# Exploring a minibinder against PhnA

The target was the PhnA protein from Verrucomicrobiae.

Target sequence: MAALQSFGKDLARRAKSKCELCERAGEKLRIFEVPPEQRDPDMGRCLLLCGRCYEQADEPRRFQPGEHWRVLAGMAWSEIPMVQVMAVRLLRRQQDTQAWAREALATLDLEEEMETLVTECV

Starting minibinder: MDLSGYSPAEARRIRTKYLLKLAKELVAEKKSKEEALAELEKQKEILSKEFPENDLDKFVILYEVVVNKKFDQ

All structures and binding effects here were computed rather than measured, and may be mistaken.

## The face around the target's Glu111 to Leu117

We began with p.Leu20Arg, in the binder's first helix, where leucine lay against the target's Glu111 and Glu113. In the model, this appeared to leave the binder far worse at binding than the parent, meaning the best design so far. No reliable pose emerged. Arginine beside glutamates sounds attractive, but leucine may have been fitting against their nonpolar stems.

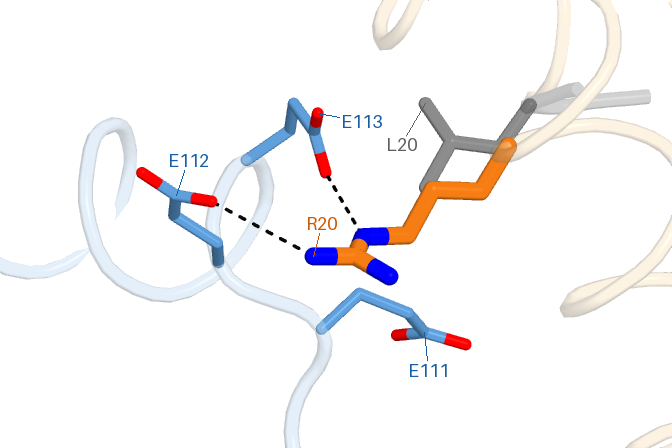
The p.Leu20Arg mutation, with the old side chain gray, the new one orange, and target residues Glu111, Glu112 and Glu113 blue. The close-ups each come from a single predicted structure, whose polar contacts are dashed; the text goes by what most predictions agree on, which may be fewer bonds.

Next came p.Leu20Met/p.Asn54Glu/p.Leu62Phe. Besides Leu20, it changed two third-helix residues: Asn54, which grazed the target's Glu79, and Leu62, which rested on its Met114. Following these mutations, the target was predicted to be bound far worse than by the parent. The binder could not be placed with confidence, and no single mutation could be blamed.

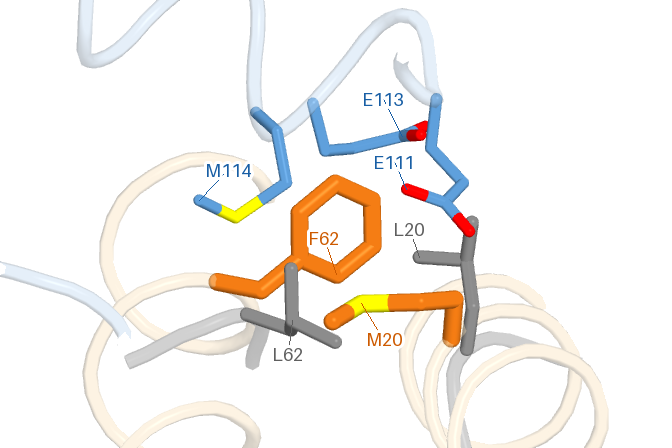
Mutations p.Leu20Met/p.Leu62Phe, overlaid on the parent's pose, with target Glu111, Glu113 and Met114.

In p.Val65Phe, the binder gave up a valine that touched the target's Glu113 and Leu117. The computed verdict was strongly destabilizing for binding. There was no dependable complex to inspect, but the ring was plausibly too bulky for valine's place against the target helix.

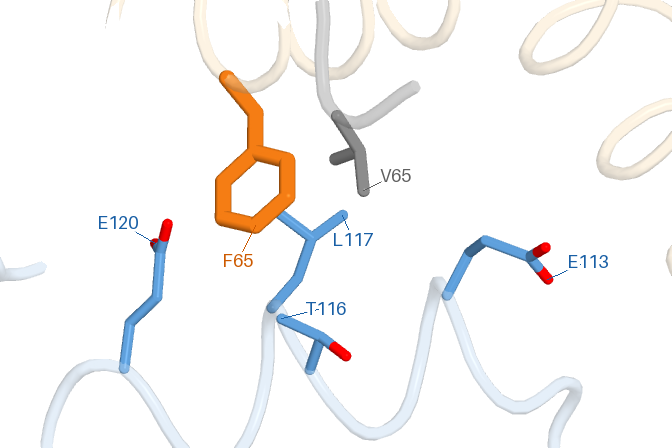
Mutation p.Val65Phe beside target Glu113, Thr116, Leu117 and Glu120.

With p.Leu20Phe we returned to the leucine over the target's Glu111 and Glu113. The modelled interaction suffered badly, and the pose was uncertain. Since an aromatic ring fared poorly just as arginine had, leucine's shape probably mattered beyond its hydrophobicity.

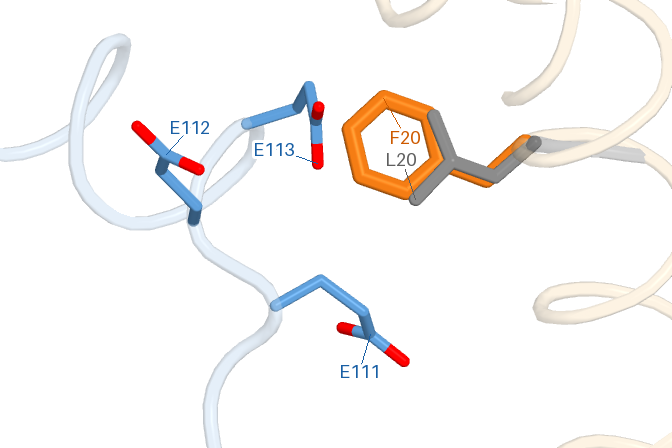
Mutation p.Leu20Phe, overlaid on the parent's pose, with target Glu111 to Glu113.

## Around the target's Trp77 to Met82

The candidate p.Arg12Ser/p.Arg15Leu/p.Leu62Arg changed the leucine on the target's Met114 and two first-helix arginines that formed salt bridges with its Glu79. Arg12 also hydrogen-bonded to the backbone of target Trp77. This form was predicted to perform far worse than the parent, and gave no convincing pose. Lost salt bridges or a charge beside methionine could have contributed.

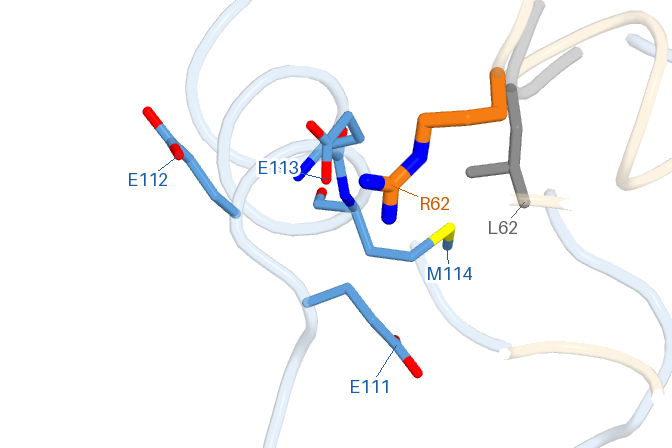
Mutation p.Leu62Arg, overlaid on the parent's pose, with target Glu111 to Met114.

Then p.Ile61Thr replaced a third-helix isoleucine nestled against the target's Pro81, Met82 and Leu117. In the model, it appeared to leave the binder worse at binding. Its contacts were unresolved, but a smaller, polar side chain would likely cover that greasy patch less well.

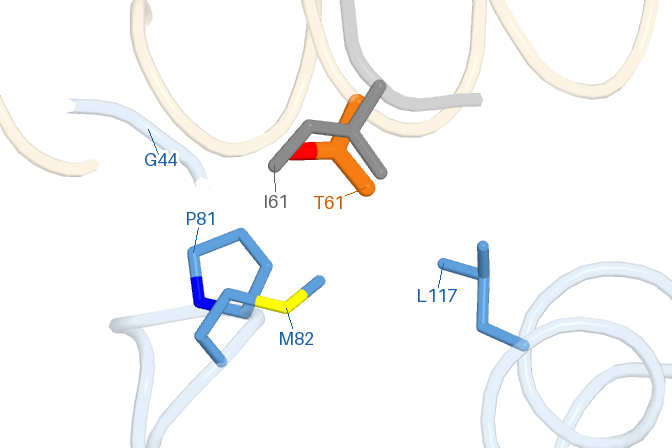
Mutation p.Ile61Thr among target Gly44, Pro81, Met82 and Leu117.

The mutation p.Arg12Gln changed only the arginine that paired with the target's Glu79 and bonded to its Trp77 backbone. Afterwards, the target was expected to be bound far better, and this candidate became the parent.

Glutamine still leaned on Glu79, but now hydrogen-bonded to the target's Ser78 backbone and to Gln84. Elsewhere, binder Ala9 met target Trp77, and binder Lys17 met target Glu111. A shorter, neutral amide apparently suited this loop well enough to outweigh a lost salt bridge.

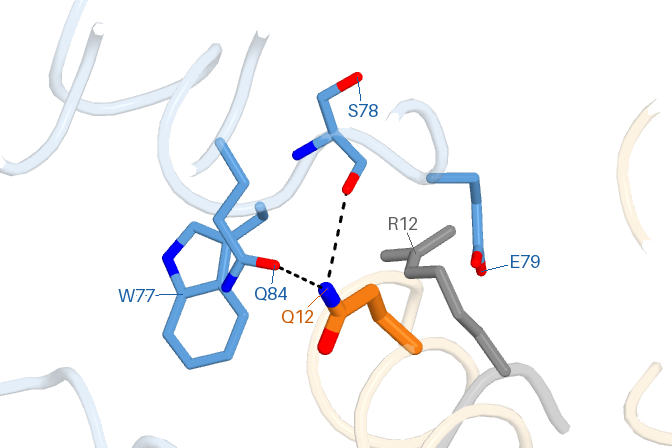
Mutation p.Arg12Gln with target Trp77, Ser78, Glu79 and Gln84.

On that parent, p.Lys58Gln replaced a third-helix lysine that touched the target's Pro81 and now formed a salt bridge with its Glu79. The change was predicted to be strongly destabilizing for binding. Glutamine kept the proline contact but lost the bridge. Binder Gln12 and Arg15 also lost contacts with Glu79, although binder Asn54 gained a hydrogen bond to it. Weaker charge pairing around that glutamate was a likely cause.

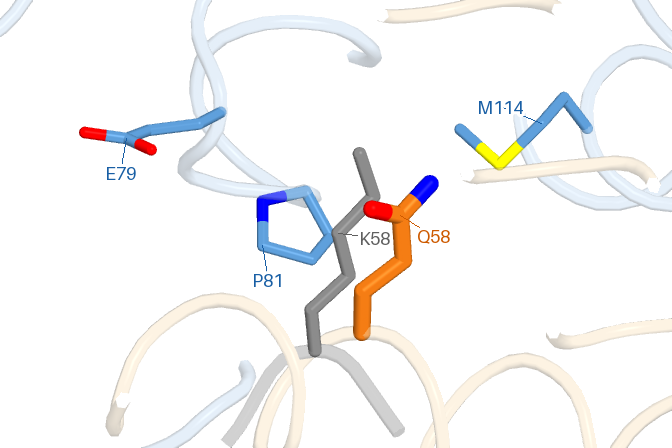
Mutation p.Lys58Gln with target Glu79, Pro81 and Met114.

The candidate p.Ile61Phe revisited the isoleucine, which in this parent contacted the target's Gly44, Pro81 and Met82. The computed interaction suffered greatly, with no trustworthy placement of the binder. The ring presumably overfilled the available space.

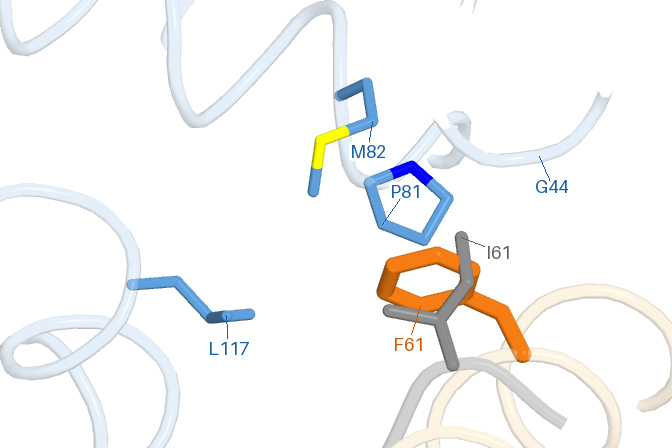
Mutation p.Ile61Phe among target Gly44, Pro81, Met82 and Leu117.

## Along the binder's third helix

Farther along, p.Lys69Gln removed a lysine that formed a salt bridge with the target's Glu112. This form performed far worse than the parent in the prediction. No clear pose was found, but the result suggested that positive charge mattered beside this acidic stretch.

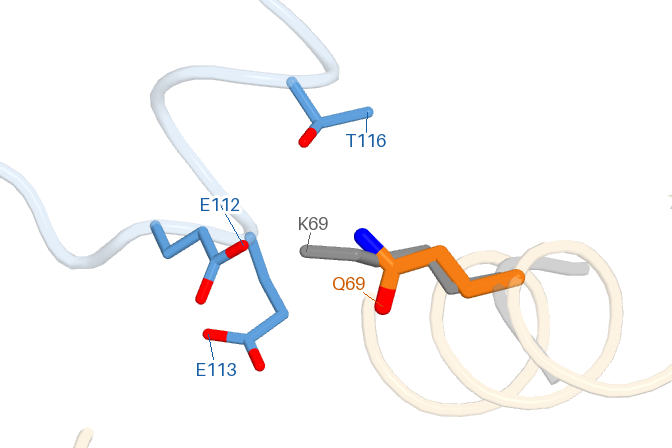
Mutation p.Lys69Gln, overlaid on the parent's pose, with target Glu112, Glu113 and Thr116.

With p.Leu62Lys, a charge replaced the leucine resting on the target's Met114. In the model, the binder appeared far worse at binding, and its position became uncertain. Despite the glutamates nearby, methionine probably needed a nonpolar partner.

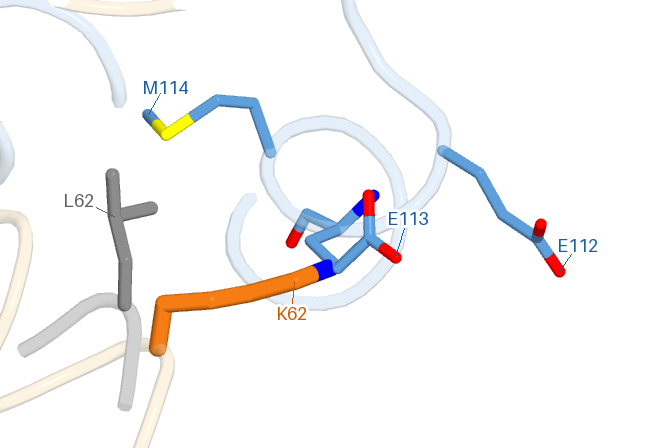
Mutation p.Leu62Lys, overlaid on the parent's pose, with target Glu112, Glu113 and Met114.

The combination p.Gln12Arg/p.Lys58Phe/p.Ile61Phe changed the glutamine bonded to the target's Ser78 and Gln84, the lysine paired with its Glu79, and the isoleucine on its Pro81 and Met82. The target was then predicted to be bound far worse than by the parent, with no credible pose. The effects could not be separated, though earlier single mutations gave reason to suspect each position.

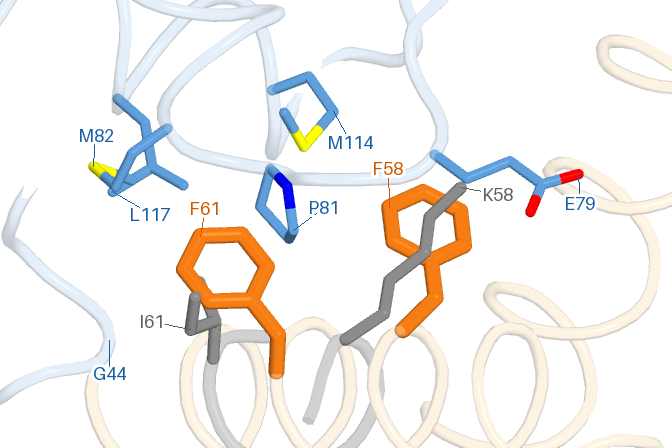
Mutations p.Lys58Phe/p.Ile61Phe near target Gly44, Glu79, Pro81 and Met82.

## The target's Trp77 and the Pro81 patch

In the first helix, p.Ala9Lys lengthened a residue touching the target's Trp77. The computed verdict was stabilizing for binding, so Lys9 joined Gln12 in the new parent. Lysine touched the same tryptophan, and the contacts alone did not explain the gain. Its longer chain may have covered the ring better, or its charge may have suited the acidic surface.

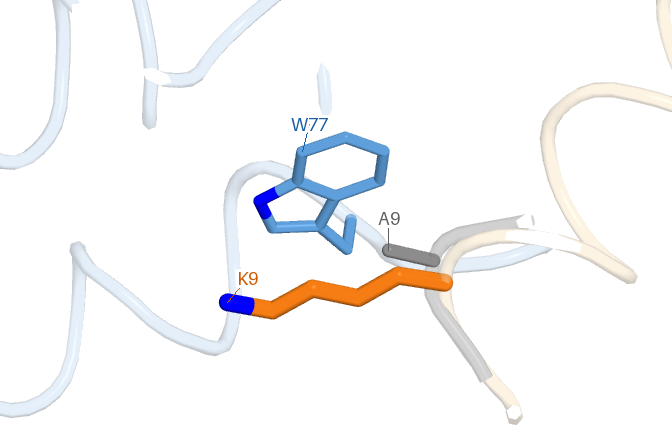
Mutation p.Ala9Lys beside target Trp77.

Next, p.Ile61Gly removed the side chain lying against the target's Gly44, Pro81 and Met82. The predicted interaction suffered severely, and no settled arrangement emerged. Glycine likely left the patch uncovered and may have loosened the helix.

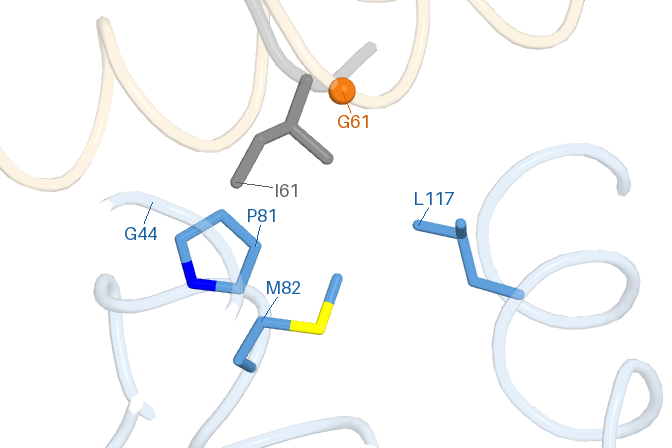
Mutation p.Ile61Gly, overlaid on the parent's pose, with target Gly44, Pro81, Met82 and Leu117.

The same isoleucine, on the same patch, was changed in p.Ile61Pro. This form was expected to perform worse than the parent. Proline touched the target's Pro81 and Leu117 but reached neither Gly44 nor Met82. Binder Leu62 gained contact with target Met114, and binder Glu64 no longer sat near the like-charged target Asp42. Reduced coverage, perhaps with helix strain, seemed to outweigh those changes.

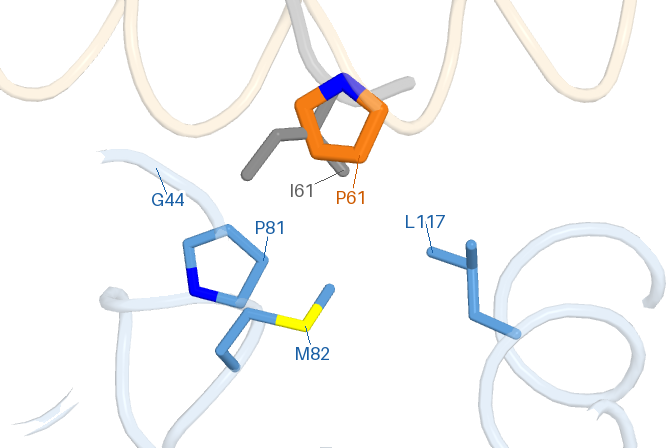
Mutation p.Ile61Pro among target Gly44, Pro81, Met82 and Leu117.

## Across the binder's helices

The candidate p.Arg15Asn/p.Leu20Tyr/p.Glu53Trp replaced the arginine paired with the target's Glu79, the leucine on its Glu111 and Glu113, and a glutamate paired with its Arg13. In the model, this left the binder far worse at binding, without a reliable pose. Losing salt bridges and crowding position 20 were both plausible causes, but neither was isolated.

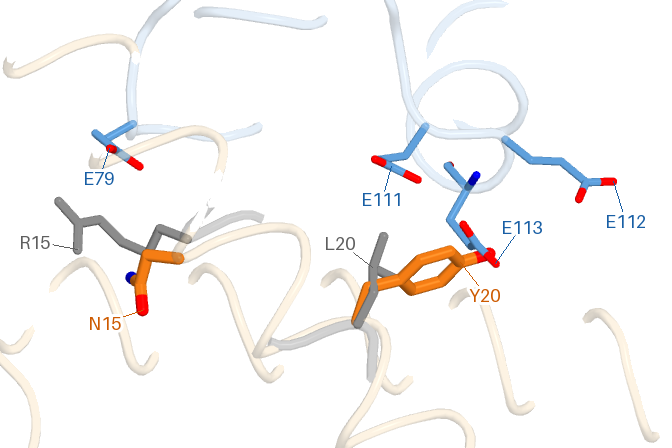
Mutations p.Arg15Asn/p.Leu20Tyr, overlaid on the parent's pose, with target Glu79 and Glu111 to Glu113.

Then came p.Gln12Asn/p.Lys42Arg/p.Ile61Leu. Gln12 had touched the target's Trp77 and Glu79 and bonded to its Ser78 and Gln84. Lys42, in the second helix, had no consistent target contact, and Ile61 lay on the Pro81 patch. Following these mutations, the target was predicted to be bound better than by the parent, and all were kept.

Asn12 retained the hydrogen bonds and the Trp77 contact but let go of Glu79, while Arg42 still had no lasting partner. Leu61 touched the target's Pro81 and Met82, and its Arg45 in place of Gly44. Among other shifts, binder Lys9 gained a hydrogen bond to the target's Thr107 backbone, and binder Lys58 lost its bridge to Glu79, so that bridge was evidently dispensable here. These conservative changes may have refined the fit, but none could be credited alone.

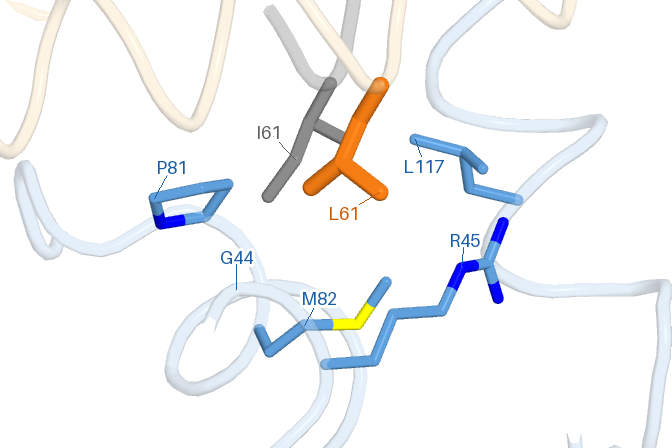
Mutation p.Ile61Leu among target Gly44, Arg45, Pro81, Met82 and Leu117.

## The interface as a whole

The best design carried p.Ala9Lys/p.Arg12Asn/p.Lys42Arg/p.Ile61Leu relative to the start. It was predicted to bind far better than the starting binder, with a confidently modelled interface.

Final sequence: MDLSGYSPKEANRIRTKYLLKLAKELVAEKKSKEEALAELERQKEILSKEFPENDLDKFVLLYEVVVNKKFDQ

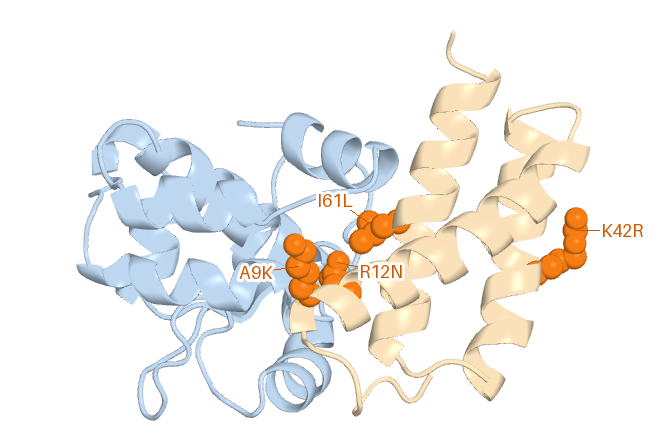
The final complex, with the target pale blue, the binder pale orange, and side chains that differ from the start as orange spheres.

So what did this target want? In the binder's first helix, the predictions favored a neutral amide at position 12, bonded to the target's Ser78 backbone and Gln84, and lysine at position 9 against its Trp77.

Across the middle of the interface, they favored branched aliphatic side chains: leucine at 20 over the target's Glu111 and Glu113, leucine or isoleucine at 61 on its Pro81 and Met82, leucine at 62 on its Met114, and valine at 65 by its Leu117.

Around these, they favored lysine over glutamine at binder positions 58 and 69, near the target's Glu79 and Glu112 respectively. Binder Arg15, Lys24 and Glu53 also formed salt bridges, though none was tested alone.

The changes to avoid, by these predictions, were aromatic rings at binder positions 20, 61 and 65, positive charges at 20 and 62, and threonine, glycine or proline at 61. Even on this acidic surface, a nearby glutamate was not reason enough to trade a leucine for a charge.